Substitutions in a minibinder against a bacteriocin immunity protein

The target is a bacteriocin immunity protein from Bacilli.

Target sequence: MKWFAGGQDRGKQVSVLINELLNELNDSRNIQLKHILIDYKDKLNKQQASVPFLLSQLNIEMAKAIQHDSSELSLKQKDIIKKITSLSNIRYGY

Starting binder sequence: SKAVQLRIANGALSLFLTDDEEIENRIVESFAKFLKENGVDYKEYFANLPGKPSLAEKGKEAWDSQ

A model of the two together, with the target as the first chain:
Amino acid sequence: MKWFAGGQDRGKQVSVLINELLNELNDSRNIQLKHILIDYKDKLNKQQASVPFLLSQLNIEMAKAIQHDSSELSLKQKDIIKKITSLSNIRYGY
Amino acid sequence: SKAVQLRIANGALSLFLTDDEEIENRIVESFAKFLKENGVDYKEYFANLPGKPSLAEKGKEAWDSQ
């Protein structure tokens, strides 16, 4: 159970969202996106680099994977991705 | 550069994720401007977004107007 209220553990928040997204992705589509999500969950869990660095790289790799997979995502899947990107300070109003 | 790559990822994700046409049109304008300022061809990002076939034409129009 998460007890922090101040957002000090963005890595853990993103890991939860990654798990939610993985549960929503279809087995036969979005393969590259699933690989990136699993890879970065592992990197976050093992603390392989700083959280800001890992989150910025995750966003770059997700953008590449979405373009490569060329599959539409559901509204729920897109909403989870929006939550992940908001934790890395991505702006949707470009 | 890394900063440019992040900004491009933001633009591509924002276009992919939005369902509001007014917001989409604003993103198209600002993203096309950013791509042109940085020497990146708009076709790399506007033609390859799944579920958004109209963006190829909108991206071209925004790019040409810069």

Every structure and every change in binding described here is predicted, not measured.

How does F16I, in the binder's first helix, compare with the starting design? It scores above it and becomes the reference, the best design so far, on which the next trial builds. F16 lies against target I66, L73 and K78, while isoleucine packs against only I66. The smaller, branched side chain may fit more comfortably, though the contacts alone do not explain the gain.

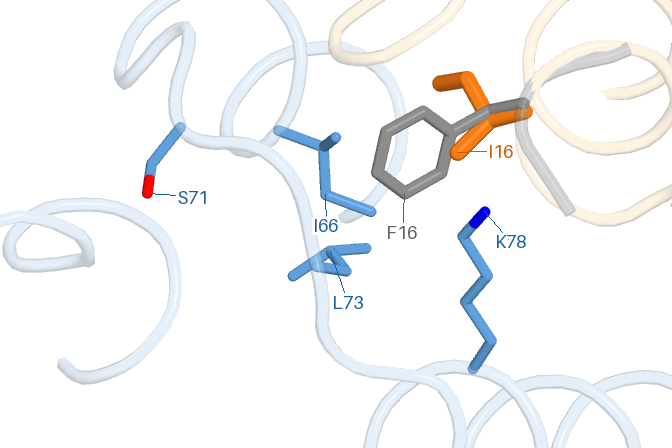
F16I, with the old side chain in gray, the new one in orange and target I66, S71, L73 and K78 in blue. Only one of the repeated predictions is pictured each time, with dashes for its possible hydrogen bonds; the text counts only contacts that most of the models share.

What happens when A9G and S14V are made together in helix 1? Predicted binding is far worse, and neither is kept. In the reference, A9 rests on target I60 and S14 on target Y92, but the variant cannot be placed reliably on the target. Glycine may loosen the helix, or valine may crowd its neighbors.

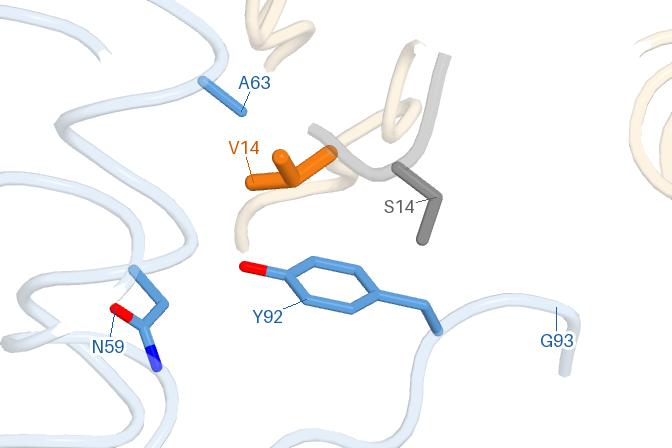
S14V overlaid on the reference pose, near target N59, A63, Y92 and G93.

How does the binder fare with D19E, in the loop after helix 1, and S30Q, in helix 2? The pair is expected to enhance affinity and joins the reference. D19 only grazes target L75 and K78, whereas E19 packs against L75 and forms a salt bridge with K78, plausibly thanks to its longer reach. Binder position 30 gives up a faint contact with target G93 and Y94, and binder S14 leaves target Y92. The salt bridge is an attractive explanation, but neither substitution is tested alone.

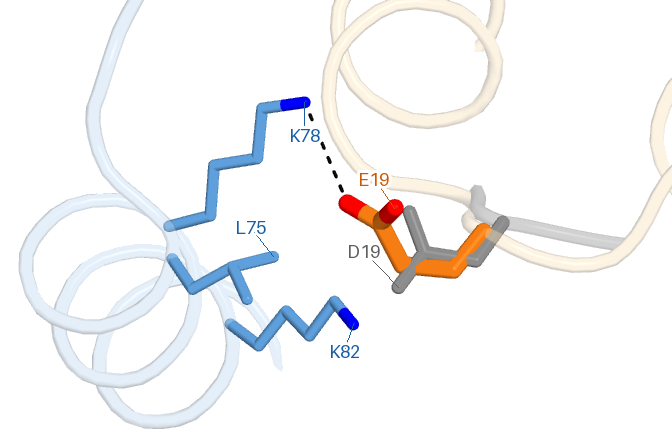
D19E beside target L75, K78 and K82.

What is the effect of A3Y with I16V, both in helix 1? This variant scores far below the reference and is set aside. A3 has no lasting contact, while I16 touches target I66 and here makes a backbone hydrogen bond to target K78. No dependable complex emerges for the variant. Valine may be too short to fill the site, or the large tyrosine may interfere.

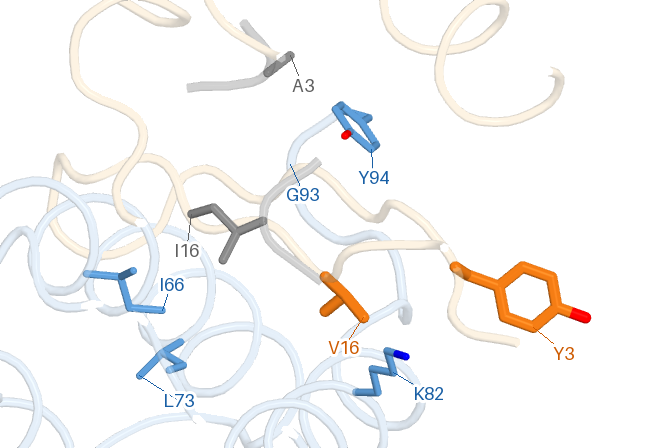
I16V and A3Y superimposed on the reference pose, with target I66, L73, K82, G93 and Y94.

Where does the single loop substitution E19L rank? It is far inferior by the score, so E19 stays. Glutamate both lies against target L75 and pairs with target K78, and with leucine the binder's placement becomes uncertain. Leucine could supply a nonpolar contact but no charge, which suggests that the acidic group matters here.

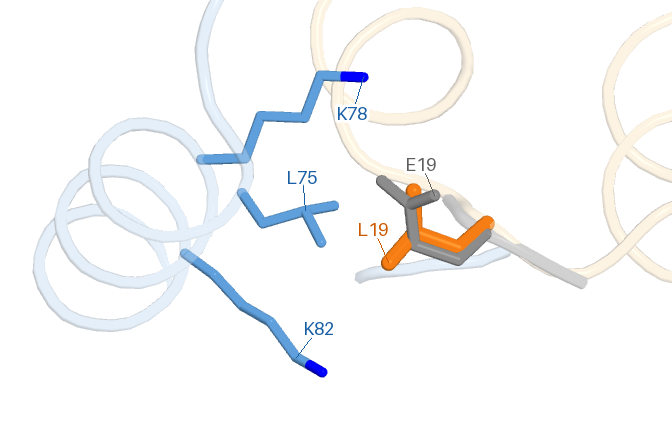
E19L with target L75, K78 and K82.

What follows from combining R7D and A9L in helix 1? The design is predicted to bind far worse, and the reference stands. R7 has no consistent target partner in the reference, A9 sits against target I60, and the variant yields no trustworthy bound arrangement. Leucine may be too large for alanine's space, although the charge reversal at position 7 could also be responsible.

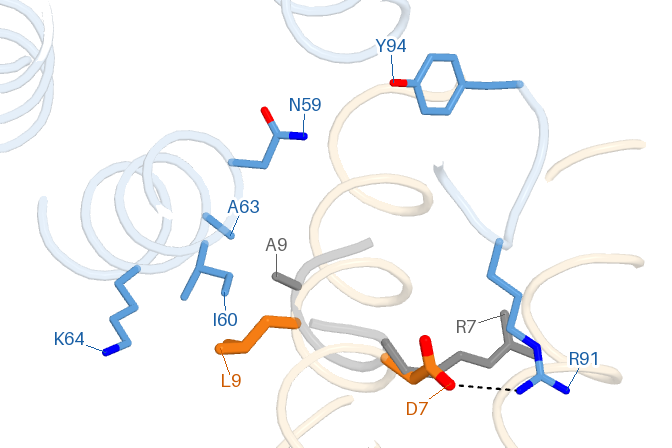
A9L and R7D among target N59, I60, A63, K64, R91 and Y94.

What does L6E, in helix 1, do to predicted binding? It leaves it about the same, and L6 is retained. Leucine contacts target S56 and I60. Glutamate hydrogen-bonds to S56 and still leans on I60, while binder I27 picks up target G93. The site seems to accept a polar contact in exchange for a nonpolar one.

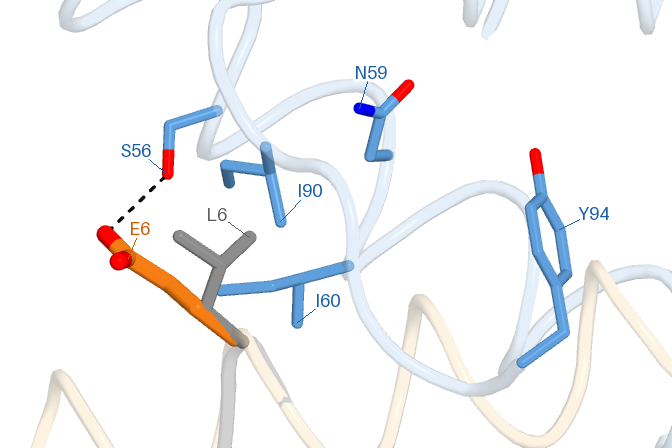
L6E near target S56, N59, I60, I90 and Y94.

How do L13Q, in helix 1, and E19F, in the following loop, perform together? They are expected to reduce affinity sharply and are dropped. In the reference, L13 packs against target N59 and A63, and E19 engages target L75 and K78. The variant has no well-defined position on the target. Losing the acid may be enough, as with E19L, so the cost of a polar residue at position 13 remains unknown.

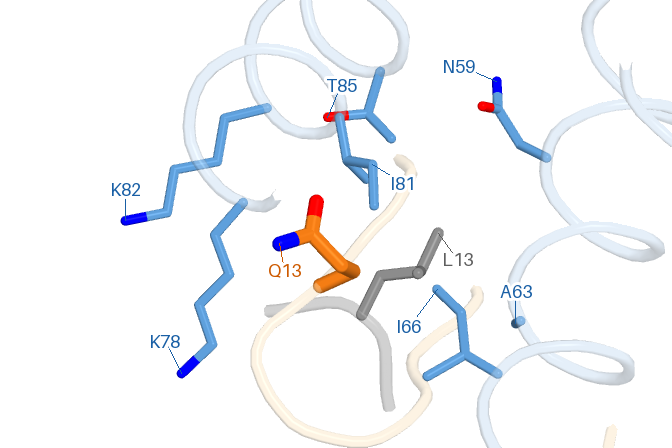
L13Q surrounded by target residues including N59, A63, I66 and I81.

What comes of K2F and A12I in helix 1? The variant scores far above the reference and replaces it. K2 hydrogen-bonds to target Q57 and touches I60, whereas phenylalanine spreads across target F53, S56, Q57 and I60. A12 hardly reaches target Q67, but isoleucine settles against both A63 and Q67. Each larger hydrophobic side chain probably buries more of the target's helical surface, though their shares of the gain cannot be separated.

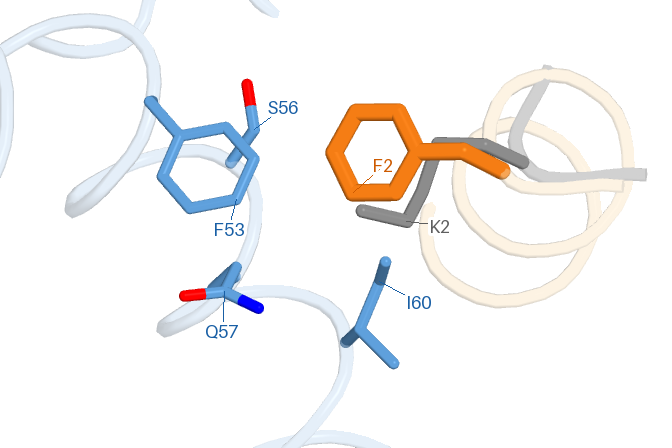
K2F with target F53, S56, Q57 and I60.

How does I12G in helix 1, paired with E19A in the loop, compare? Its computed binding is far worse, so the reference is unchanged. The substitutions remove the side chain that meets target A63 and Q67 and the acid that pairs with target K78, and the model finds no convincing way to dock the binder. Either loss could account for this, as could glycine's tendency to destabilize helices.

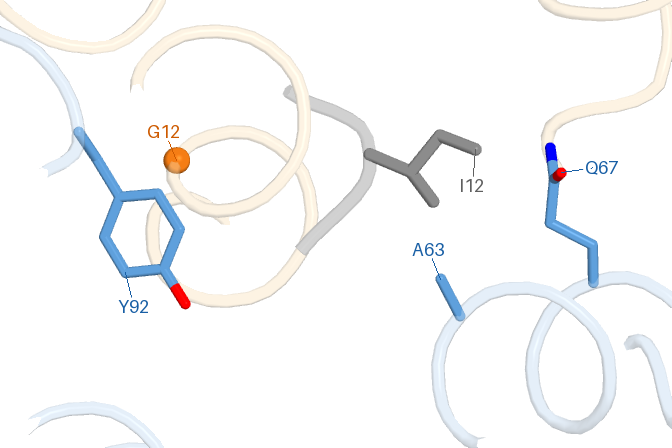
I12G laid over the reference pose, beside target A63, Q67 and Y92.

What results from L17A, in helix 1, with P50L, in the loop after helix 3? The pair scores far below the reference and is discarded. L17 contacts target K78, I81 and K82, of which alanine keeps only K82. P50 fits against target I66, S70 and S71, whereas leucine merely brushes I66 and S71. Backbone hydrogen bonds from binder I16, L17 and N48 also disappear, although binder L13 gains target T85. Thinner packing at either site could explain the decline.

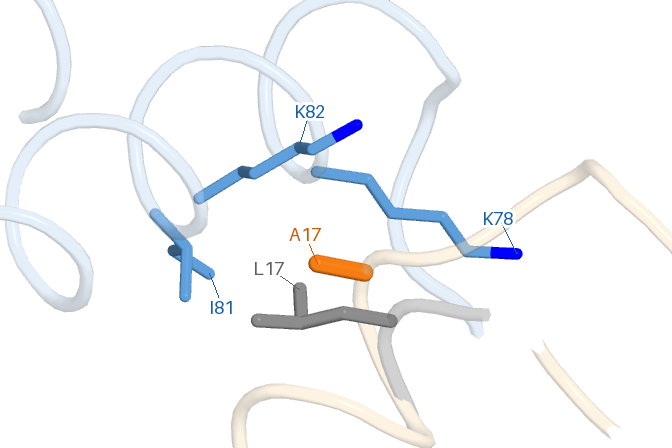
L17A facing target K78, I81 and K82.

How does the design respond to Y45K in helix 3 and L49I in the next loop? It is predicted to bind better, and both substitutions are carried forward. Y45 and L49 each skim target Q67. Afterward, K45 makes a backbone hydrogen bond to Q67 and I49 packs against it. Binder A47 also gains a backbone bond to Q67, while binder I16, L17 and N48 lose theirs to the target. The benefit may come from how this segment sits around Q67, since the lysine's charge has no evident partner.

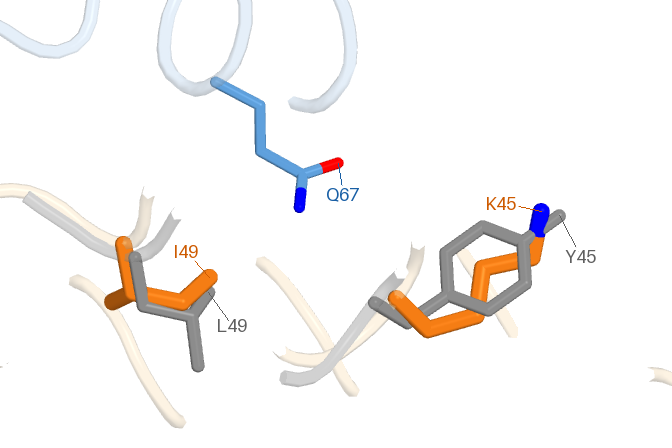
Y45K and L49I around target Q67.

What does L6I in helix 1 bring? It scores about level with the reference, which keeps its leucine. Both side chains rest on target S56, so the position of the branch appears to matter little.

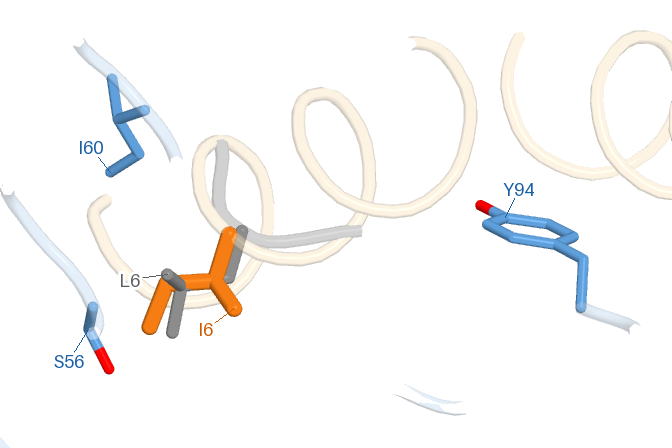
L6I next to target S56, I60 and Y94.

Where do L6W in helix 1 and P50I in the loop after helix 3 leave the design? It is far inferior by the score, and neither is adopted. Tryptophan keeps leucine's contact with target S56 and adds a hydrogen bond to it. Isoleucine holds target S70 and S71 but trades I66 for E72, and binder E44, K45 and A47 lose their backbone bonds to target Q67. Replacing the rigid proline may unsettle this segment, though the bulky tryptophan cannot be ruled out.

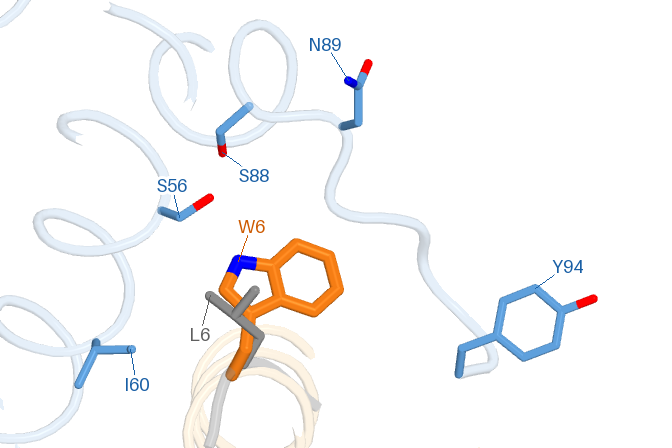
L6W with target S56, I60, S88, N89 and Y94.

What happens with F2H in helix 1 and P50K in the loop after helix 3? A large reduction in affinity is expected, and the reference holds. Histidine exchanges phenylalanine's packing against target S56 and I60 for a hydrogen bond to Q57. Lysine keeps target S70 and S71 but contacts E72 instead of I66. Binder I49 loses target Q67, although binder I16 regains its backbone bond to target K78 and binder Q30 meets target Y94. Lost hydrophobic contact at either substituted position is a plausible cause.

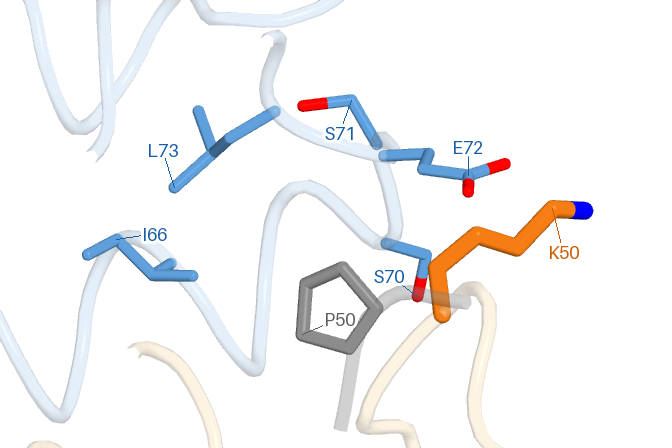
P50K alongside target I66, S70, S71, E72 and L73.

How does L6V in helix 1 compare with the reference? Predicted binding is essentially unchanged, and L6 remains. Leucine packs against target S56, while the shorter valine only just reaches S56 and I60. Together with L6E and L6I, this suggests that packing at position 6 contributes little.

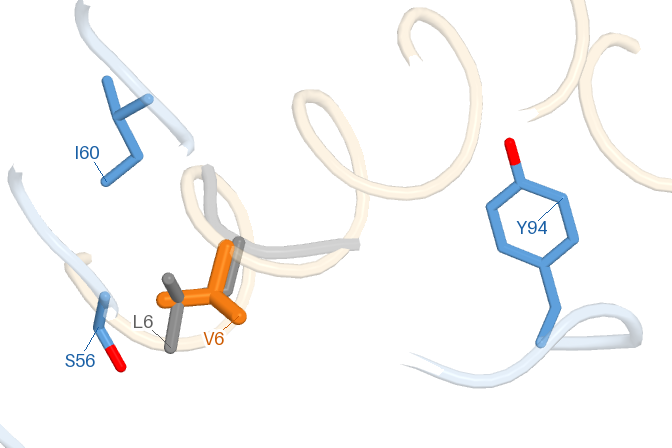
L6V near target S56, I60 and Y94.

The best design overall carries K2F, A12I, F16I, D19E, S30Q, Y45K and L49I. It scores far above the start, and its interface is modelled with confidence.

Final binder sequence: SFAVQLRIANGILSLILTEDEEIENRIVEQFAKFLKENGVDYKEKFANIPGKPSLAEKGKEAWDSQ

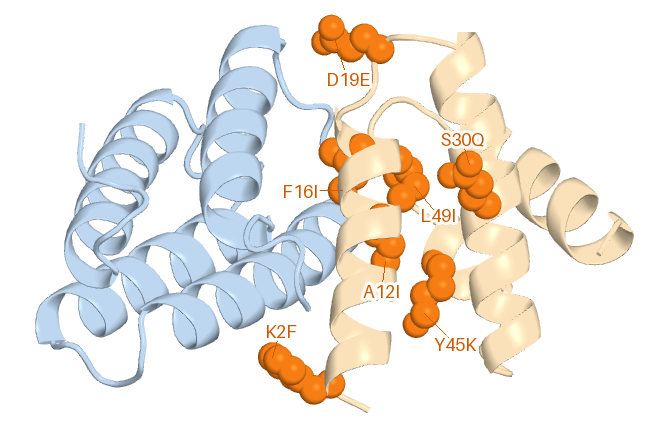
The whole final complex, with the target in pale blue, the binder in pale orange and the side chains that differ from the start as orange spheres.

For this target, the predictions favor a binder helix with a hydrophobic face: F2 against target S56 and I60, a small A9 against I60, I12 and L13 around A63, I16 against I66, and L17 against K78, I81 and K82. Isoleucine is preferred to phenylalanine at position 16, while the other preferences on this face rest on paired substitutions. Just beyond the helix, they favor glutamate at position 19, near target L75 and K78, although its salt bridge is not evident in the final model. A second patch brings the backbone of binder E44, K45 and A47, along with I49, to target Q67, and sets P50 against target I66, S70 and S71.

Binder position 6 is permissive, with leucine, isoleucine, valine and glutamate scoring alike. The clearest thing to avoid is a nonpolar replacement for the acid at position 19. The predictions also disfavor every variant that replaces P50, puts glycine in helix 1, changes A9, trims I16 or L17, or makes F2 or L13 more polar, though each of these changes is seen only alongside another.